# Replacements in an antibody Fv against a PepSY domain-containing protein

The target was a PepSY domain-containing protein from Geodermatophilus pulveris.

Target sequence: MQVGRDHALRIAREDALTAYRDLDAYDVTCEMQGEGWKIDYTPKDQRARGGGPHYVISGDSGDIVSKRYEQ

Starting Fv, with heavy (HC) and light (LC) chains each numbered sequentially: VH: EVQLVESGGGLVQPGGSLRLSCAASGYTSNNHVTNWVRQAPGKGLEWVGMISGYKSKARYNQKFKDRFTISVDKSKNTLYLQMNSLRAEDTAVYYCARIDSRTPADGFVYWGQGTLVTVSS VL: DIQMTQSPSSLSASVGDRVTITCRASKTVEDFLAWYQQKPGKAPKLLIYSASNLQSGVPSRFSGSGSGTDFTLTISSLQPEDFATYYCQQYYNAERTFGQGTKVEIK

Predicted starting complex, target first:
Amino acid sequence: MQVGRDHALRIAREDALTAYRDLDAYDVTCEMQGEGWKIDYTPKDQRARGGGPHYVISGDSGDIVSKRYEQ
Amino acid sequence: EVQLVESGGGLVQPGGSLRLSCAASGYTSNNHVTNWVRQAPGKGLEWVGMISGYKSKARYNQKFKDRFTISVDKSKNTLYLQMNSLRAEDTAVYYCARIDSRTPADGFVYWGQGTLVTVSS
Amino acid sequence: DIQMTQSPSSLSASVGDRVTITCRASKTVEDFLAWYQQKPGKAPKLLIYSASNLQSGVPSRFSGSGSGTDFTLTISSLQPEDFATYYCQQYYNAERTFGQGTKVEIK
């Protein structure tokens, strides 16, 4: 594992800002699942429509393995 | 290890167009966002925009959105800044910059040496 | 938009002096704040990231502090090679705003 939790969060955050002006409306979670970091942005307001970005970041390389927007 | 090299700068007349390149080299396969930053002579740094290498999503400083387009060619590990309708105030050194995705540092660790664009009659 | 305002615009100090540069954000940027040094004719060099973390290879006389809206870069004992312009940058939101710069001159 060459990419730690904080690194993965930074990679995802920088990428997400290409699509979201800011991420103020979201809480973020980051959990290791298999060989990747699963990162989920979840609306702070549970009544909010839509969701935030979701990422899987490789723990070996830091590559974005997948991403999905809910906006 | 990661190196960024800008090219394509030069003299252009007002209203003209110019395409800048940022060639990346090194062993990283995980650089996903690259930024363009410019600096007019004697002035401060100004962020121009950025592009995600994963599915090529770009975002711009709203000042430039209608005139500048950022794109990436992943096969050449190169990105481009297309500048149209150039004005004298676009005269600047243009840098590309990236974070170091292998360390916790989330500021721009890698910068090219810049390419000068001069917009003048 | 988040505006970043640096103070002072320039300063002069002697070798060995403690130098303090401030950066104020118009809205909270939490700790998403970097400091850069730029010498004439060169690209900027990252000094501090995440408000207070020293970048690898940067001398320990440089330190950063603050969070939210008010940030400080400190050079504890100014050296001749510290003659440069210093910039703060927020990266809390997508617009990645730089401060206008602070020029440090050695007396």
């Amino acid at each position: 594992m060459q990419v730690g939790r904080d690194h993965a969060l930074r990679i995802a955050r920088e990428d997400a800002l290409t699509a979201y002006r800011d991420l103020d409306a979201y809480d973020v979670t980051c959990e290791m699942q298999g060989e990747g970091w699963k990162i989920d942005y979840t609306p702070k307001d549970q009544r909010a429509r839509g969701g935030g970005p979701h990422y899987v970041i490789s723990g070996d390389s830091g590559d974005i393995v997948s991403k999905r927007y809910e906006q | 290890e990661v190196q960024l090299v800008e090219s394509g700068g030069g003299l252009v007349q007002p209203g003209g167009s110019l395409r800048l390149s940022c060639a990346a080299s090194g062993y990283t396969s995980n650089n996903h966002v690259t930024n363009w930053v410019r600096q007019a002579p004697g002035k401060g740094l100004e962020w121009v925009g950025m592009i995600s290498g994963y599915k090529s999503k770009a975002r711009y400083n709203q000042k430039f959105k209608d005139r500048f387009t950022i794109s990436v060619d992943k096969s050449k590990n190169t990105l481009y800044l297309q500048m149209n309708s150039l004005r004298a105030e676009d005269t600047a050194v243009y840098y590309c910059a990236r974070i170091d995705s292998r360390t916790p540092a989330d500021g721009f660790v890698y910068w090219g040496q810049g390419t000068l664009v001069t917009v003048s009659s | 938009d988040i505006q970043m305002t640096q103070s002072p615009s320039s300063l002069s100090a002697s070798v060995g002096d403690r130098v303090t540069i401030t950066c104020r954000a118009s809205k909270t940027v939490e700790d998403f704040l970097a400091w850069y040094q730029q010498k004439p004719g060169k690209a900027p060099k990252l000094l501090i990231y995440s408000a207070s973390n020293l970048q690898s290879g940067v001398p320990s006389r440089f330190s950063g502090s603050g969070s939210g809206t008010d940030f400080t870069l400190t050079i504890s004992s100014l050296q001749p090679e510290d003659f440069a312009t210093y910039y703060c940058q927020q990266y809390y939101n997508a617009e990645r705003t730089f401060g206008q710069g602070t020029k440090v001159e050695i007396k």

All structures and binding outcomes here were computed predictions, not experimental measurements.

## Variant 1: HC Pro104→Thr, LC Ala94→Ile

HC Pro104→Thr with LC Ala94→Ile was predicted to impair binding severely. The alanine had packed against target Leu17 and Arg21 and shared a backbone hydrogen bond with the latter, whereas the proline only grazed target His7. The variant could not be placed reliably. Isoleucine may have crowded a snug site, but neither replacement was isolated. The starting design remained the incumbent.

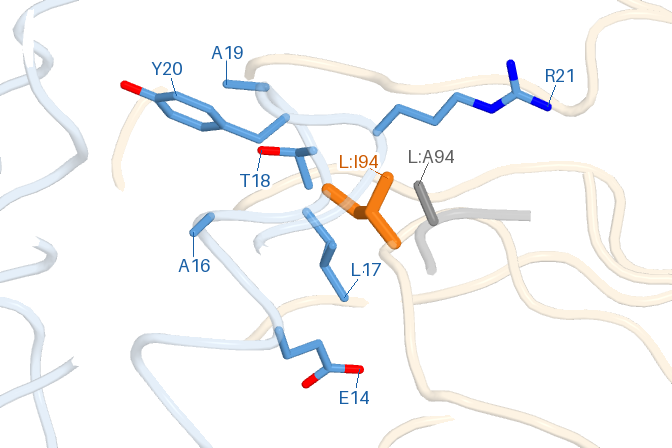
LC Ala94→Ile overlaid on the earlier pose, with the old side chain gray, the new one orange, and target residues including Leu17 and Arg21 blue. In every panel, a dashed line is a polar contact in that particular model; the discussion ignores those that don't recur across predictions.

## Variant 2: HC Ser29→Pro, HC Tyr54→Leu

The computed outcome of HC Ser29→Pro with Tyr54→Leu was no real change in binding. Hydrogen bonds to target Gly62, Asp63, Val65 and Lys67 disappeared, but leucine still lay against target Ile64 and Lys67, and HC Asn31 joined it on Ile64. Nonpolar packing apparently sufficed here. Neither replacement was kept.

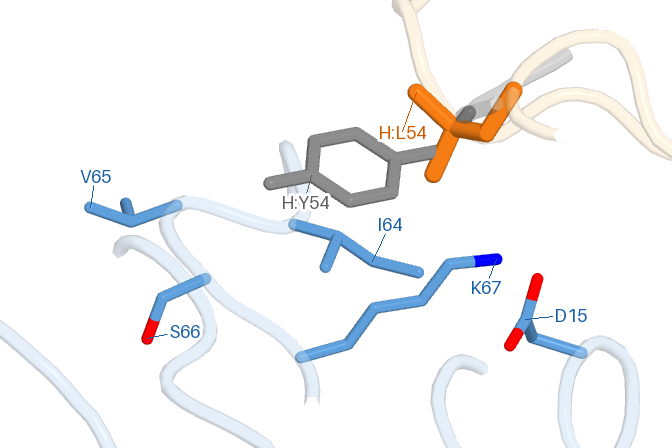
HC Tyr54→Leu beside target Ile64 and Lys67.

## Variant 3: HC Ser52→Thr, HC Lys57→Arg, HC Arg59→Tyr

With HC Ser52→Thr, Lys57→Arg and Arg59→Tyr, predicted binding moved sharply downward. All three original residues had touched target Thr18, and the serine had hydrogen-bonded to target Asp15. Bulkier groups may not have fitted against this helix, though no dependable structure showed how. The incumbent stood.

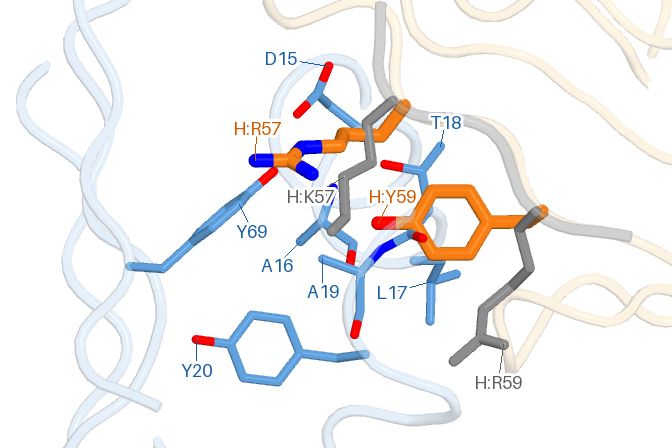
HC Arg59→Tyr and Lys57→Arg overlaid on the earlier pose near target Leu17, Thr18 and Ala19.

## Variant 4: HC Ser29→Ala, HC His32→Tyr, HC Val33→Phe

The modelled grip of the HC Ser29→Ala, His32→Tyr and Val33→Phe variant was far looser, and it was dropped. Serine and histidine had hydrogen-bonded to target Asp63 and Gly62, respectively, while valine sat against target Glu14, Asp15 and Thr18. An oversized phenylalanine was one plausible cause, but the new arrangement was uncertain.

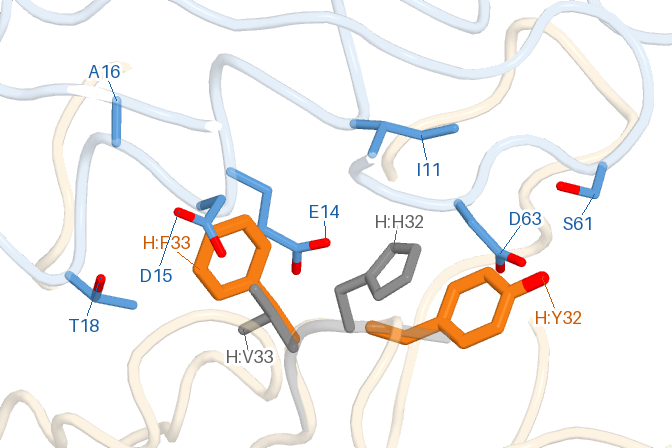
HC Val33→Phe and His32→Tyr overlaid on the earlier pose near target Glu14, Asp15 and Thr18.

## Variant 5: HC Ser29→Gly, HC Arg59→Lys, LC Glu95→Gln

HC Ser29→Gly, HC Arg59→Lys and LC Glu95→Gln left predicted potency about the same and were not retained. Lysine preserved packing on target Thr18, but hydrogen bonds to target Asp63 and Leu17 went. Target Arg21 lost its salt bridge to the glutamate and its contacts with LC Ala94. These interactions therefore seemed dispensable.

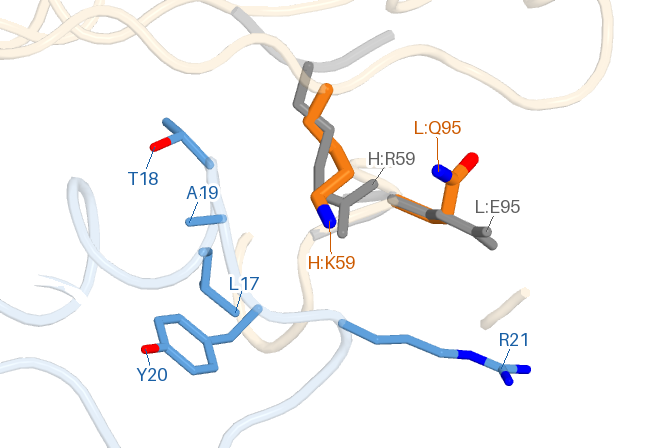
HC Arg59→Lys and LC Glu95→Gln near target Leu17, Thr18 and Arg21.

## Variant 6: HC Ser52→Phe, HC Arg102→Leu, LC Arg96→Ser

Compared with the incumbent, HC Ser52→Phe, HC Arg102→Leu and LC Arg96→Ser produced much looser predicted binding. No trustworthy complex emerged. HC Arg102 had scarcely reached target His7, so likelier causes were a ring displacing the serine bond to target Asp15, or removal of the LC Arg96 salt bridge to target Glu14. All three were discarded.

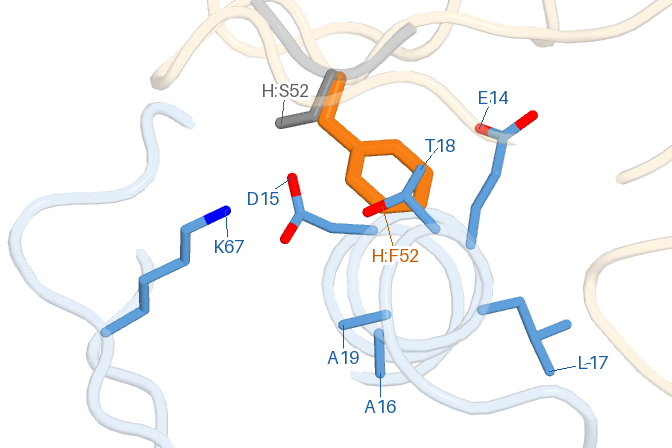
HC Ser52→Phe overlaid on the earlier pose near target Asp15 and Thr18.

## Variant 7: HC Thr103→Asn, LC Ala94→Val

HC Thr103→Asn with LC Ala94→Val was predicted to weaken binding greatly, leaving the incumbent in place. The threonine had only brushed target His7, and the variant had no reliable placement. A second setback involving a branched residue at LC 94 suggested, without proving, that space beside target Leu17 and Arg21 was limited.

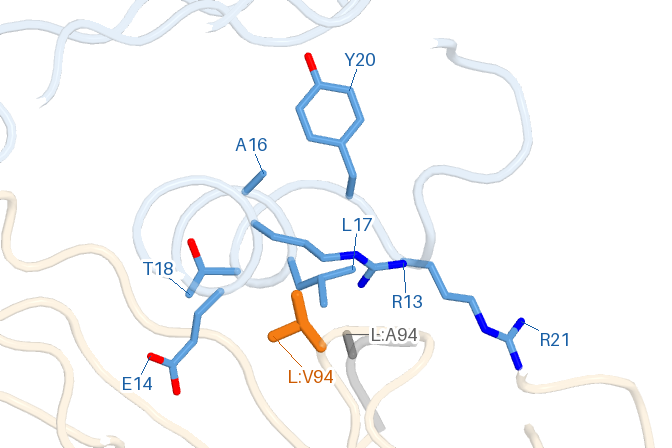
LC Ala94→Val overlaid on the earlier pose near target Leu17 and Arg21.

## Variant 8: HC Pro104→Gln

The outcome of HC Pro104→Gln was a loss of predicted binding, so proline stayed. Both residues made only glancing contact with target His7. Elsewhere, HC Ser101 gained contacts with target Ser61 and Gly62, while HC Ser29 lost its bond to target Asp63 and LC Ala94 released target Arg21. Variant 5 had tolerated those losses, so the contacts did not explain the decline.

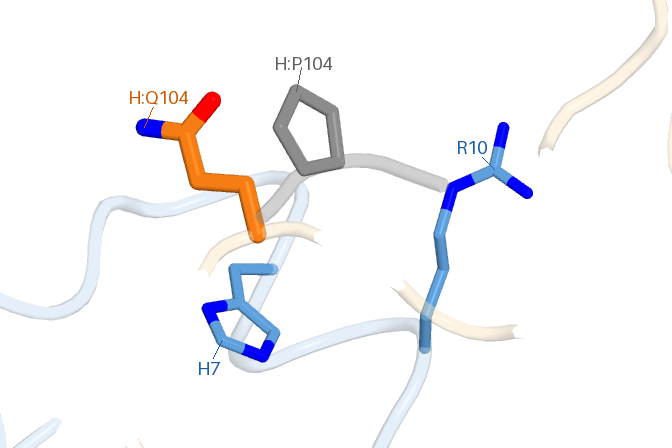
HC Pro104→Gln beside target His7 and Arg10.

## Variant 9: HC Ser52→Glu, HC Tyr54→Arg

For HC Ser52→Glu with Tyr54→Arg, the direction of computed binding was steeply downward. Glutamate put a negative charge where serine had bonded to target Asp15, and arginine replaced a ring lying along target Ile64, Ser66 and Lys67. Charge repulsion was plausible, but the model was too uncertain to confirm it. The incumbent held.

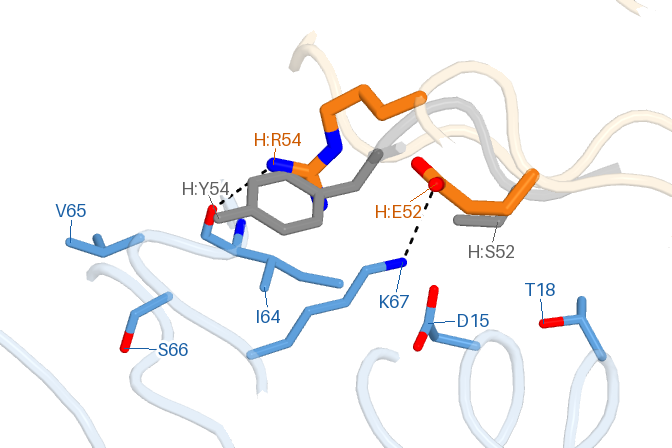
HC Ser52→Glu and Tyr54→Arg near target Asp15, Ile64 and Lys67.

## Variant 10: LC Tyr92→Arg

The LC Tyr92→Arg variant's predicted grip was no tighter or looser than before. Arginine kept the backbone bond to target Arg13 and exchanged tyrosine's contacts with target Asp24 for a salt bridge. Repulsion from target Arg13 and loss of the LC Glu95 bridge to target Arg21 may have offset that gain. Tyrosine stayed.

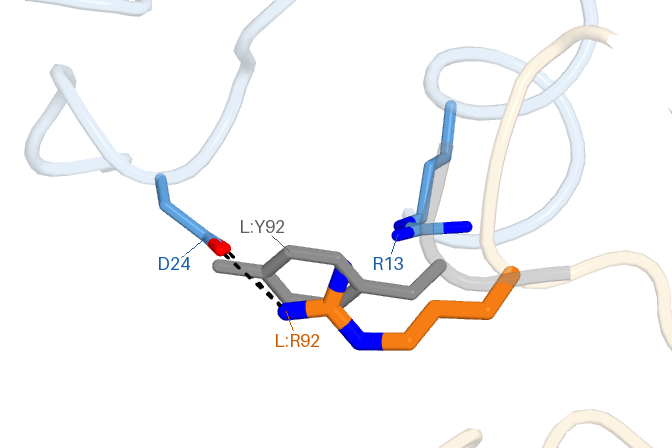
LC Tyr92→Arg with target Arg13 and Asp24.

## Variant 11: HC Arg59→Leu, HC Pro104→Ser

HC Arg59→Leu with Pro104→Ser rendered the binder less potent in the prediction and was set aside. Leucine's side chain could not reproduce arginine's hydrogen bond to the target Leu17 backbone, but lysine had lost that bond without evident cost. Without a credible structure, the cause remained unresolved.

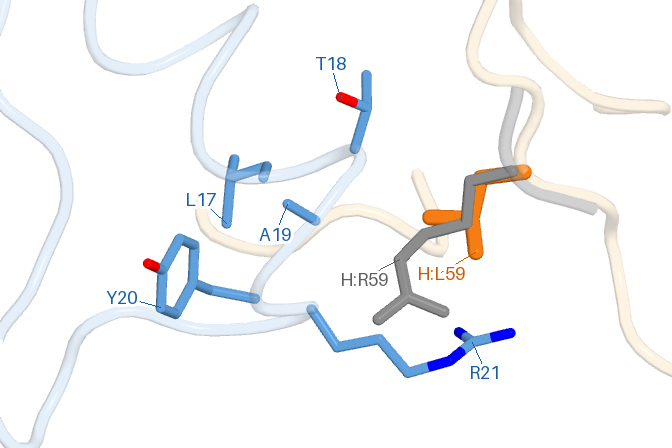
HC Arg59→Leu near target Leu17 and Thr18.

## Variant 12: LC Asn93→Arg

Against the incumbent, LC Asn93→Arg produced equivalent predicted binding and was not adopted. Asparagine had skimmed target Leu17, Arg21 and Asp22, whereas arginine brought a like charge near Arg21. HC Tyr27 gained a hydrogen bond to target Asp63, perhaps balancing that repulsion and some packing lost elsewhere.

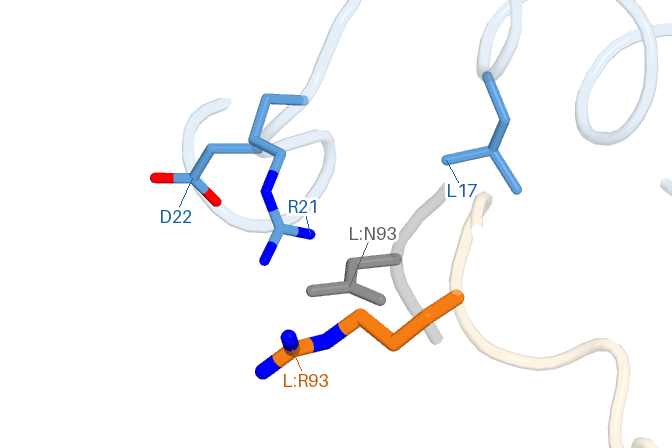
LC Asn93→Arg near target Leu17, Arg21 and Asp22.

## Variant 13: HC Lys57→Thr, HC Ser101→Ile

HC Lys57→Thr with Ser101→Ile was predicted to improve binding, and this variant became the incumbent. Where serine had hardly made contact, isoleucine packed against target Ile11, Gly62 and Asp63, and its backbone bonded to target His7. Threonine kept lysine's packing on target Thr18 and Ala19 and added a hydrogen bond to Thr18, although HC His32 lost its bond to target Gly62. Covering nonpolar surface probably helped, but credit could not be divided between the replacements.

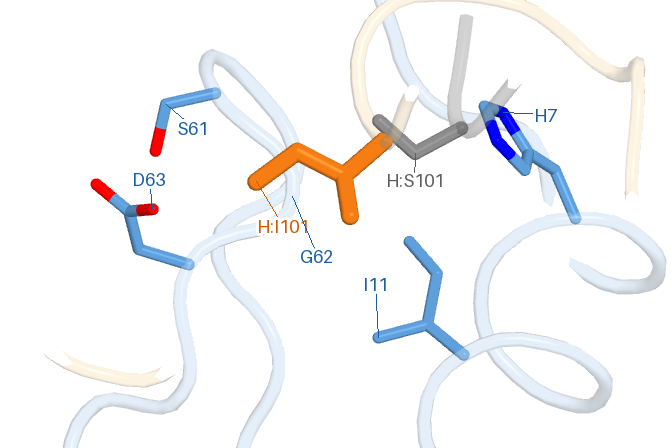
HC Ser101→Ile among target His7, Ile11, Gly62 and Asp63.

## Variant 14: LC Asn93→Ser

The outcome of LC Asn93→Ser was a gain in modelled binding, and it was carried forward. Serine itself only grazed target Leu17. Hydrogen bonds appeared from HC Asn35 to target Glu14 and from the LC Tyr91 backbone to target Arg13, while target Arg21 lost its backbone bond to LC Ala94 and neared the like charge of HC Arg59. The benefit seemed indirect, perhaps because a smaller residue let the loop settle.

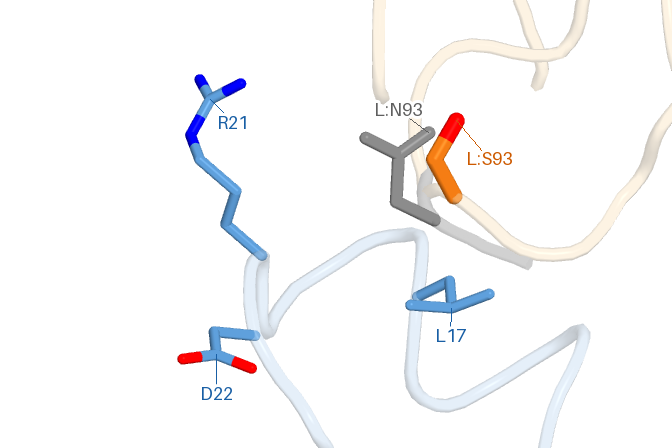
LC Asn93→Ser near target Leu17, Arg21 and Asp22.

## Variant 15: HC Asn31→Ser, HC Lys55→Asp, HC Ile99→Gly

With HC Asn31→Ser, Lys55→Asp and Ile99→Gly, predicted binding moved upward, giving a new incumbent. Serine traded asparagine's bond to the target Ile64 backbone for one to Gly62, and packed against target Asp63 and Ile64. Aspartate formed a salt bridge with target Lys67, replacing a like charge with an opposite one. Glycine gave up packing on target Glu14. The new contacts plausibly outweighed that loss, though no replacement was tested alone.

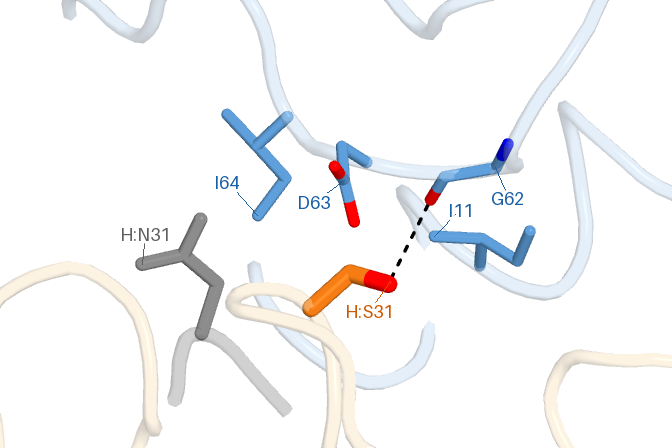
HC Asn31→Ser near target Gly62, Asp63 and Ile64, with the old binder overlaid on the new pose.

## Variant 16: HC Ser31→Thr, HC Tyr54→Arg, LC Ser93→Tyr

The computed grip of the HC Ser31→Thr, HC Tyr54→Arg and LC Ser93→Tyr variant was looser, so the incumbent stayed. Threonine lost serine's contacts with target Gly62 and Asp63. Arginine bonded to the backbone of target Ile64 and Val65 but lay against positively charged Lys67, and the new tyrosine reached target Asp22. The added contacts apparently did not compensate, and no single cause could be assigned.

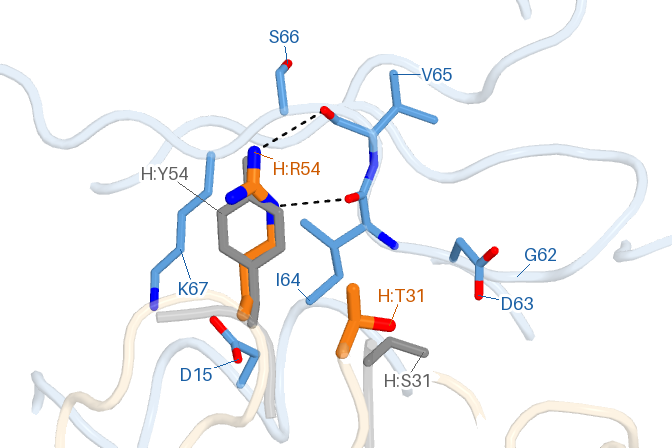
HC Tyr54→Arg and Ser31→Thr along target Gly62 to Lys67.

## Variant 17: HC Asn30→His

HC Asn30→His lowered the binder's predicted potency and was rejected. Asparagine had rested on target Asp63 and Ile64 and hydrogen-bonded to the latter's backbone, whereas histidine held no lasting contact. HC Ile101 also lost its packing on target Ile11 and Gly62, which HC His32 now touched. The ring probably fitted poorly and disturbed its neighbours.

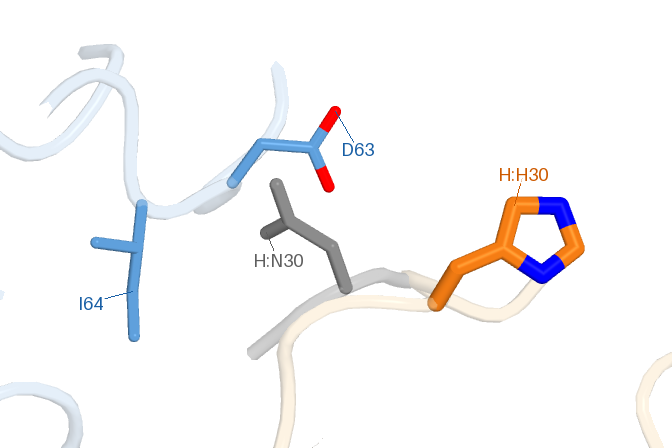
HC Asn30→His beside target Asp63 and Ile64.

## Variant 18: HC Pro104→Trp

Relative to the incumbent, HC Pro104→Trp produced equivalent modelled binding and was not kept. Proline's backbone bond to target Arg10 gave way to packing against target Asp6, His7 and Arg10. LC Arg96 regained its bridge to target Glu14, while HC Ser31 left target Asp63. Broader contact brought no evident net benefit.

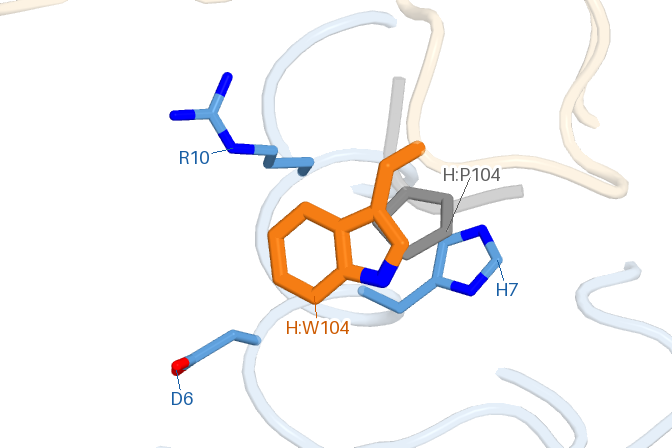
HC Pro104→Trp beside target Asp6, His7 and Arg10.

## The final design and what the predictions favored

Variant 15 was the best design, with far better predicted binding than the start. It carried HC Asn31→Ser, Lys55→Asp, Lys57→Thr, Ile99→Gly and Ser101→Ile, plus LC Asn93→Ser.

Final sequence: VH: EVQLVESGGGLVQPGGSLRLSCAASGYTSNSHVTNWVRQAPGKGLEWVGMISGYDSTARYNQKFKDRFTISVDKSKNTLYLQMNSLRAEDTAVYYCARGDIRTPADGFVYWGQGTLVTVSS VL: DIQMTQSPSSLSASVGDRVTITCRASKTVEDFLAWYQQKPGKAPKLLIYSASNLQSGVPSRFSGSGSGTDFTLTISSLQPEDFATYYCQQYYSAERTFGQGTKVEIK

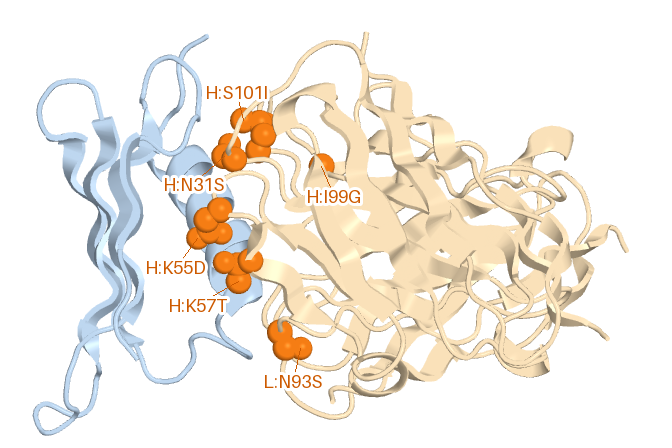
The final complex, with the target pale blue, the binder pale orange and the replaced side chains as orange spheres.

Along target Gly62 to Lys67, the predictions favored compact hydrogen-bonding residues at HC 30 and 31, tyrosine or leucine at HC 54, and an acid at HC 55. They also favored hydrophobic HC Ile101 against target Ile11. Support for these choices, except HC Asn30, came from combined replacements.

Around target Glu14 to Arg21, the favored residues were small: HC Val33, Ser52 and Thr57, and LC Ser93 and Ala94. LC Tyr92 linked target Arg13 and Asp24, and arginine served about equally there.

The changes to avoid were added bulk at HC 33, HC 52 or LC 94 and arginine at HC 54, although each was seen only alongside other replacements. Histidine at HC 30 and glutamine at HC 104 each weakened predicted binding on their own.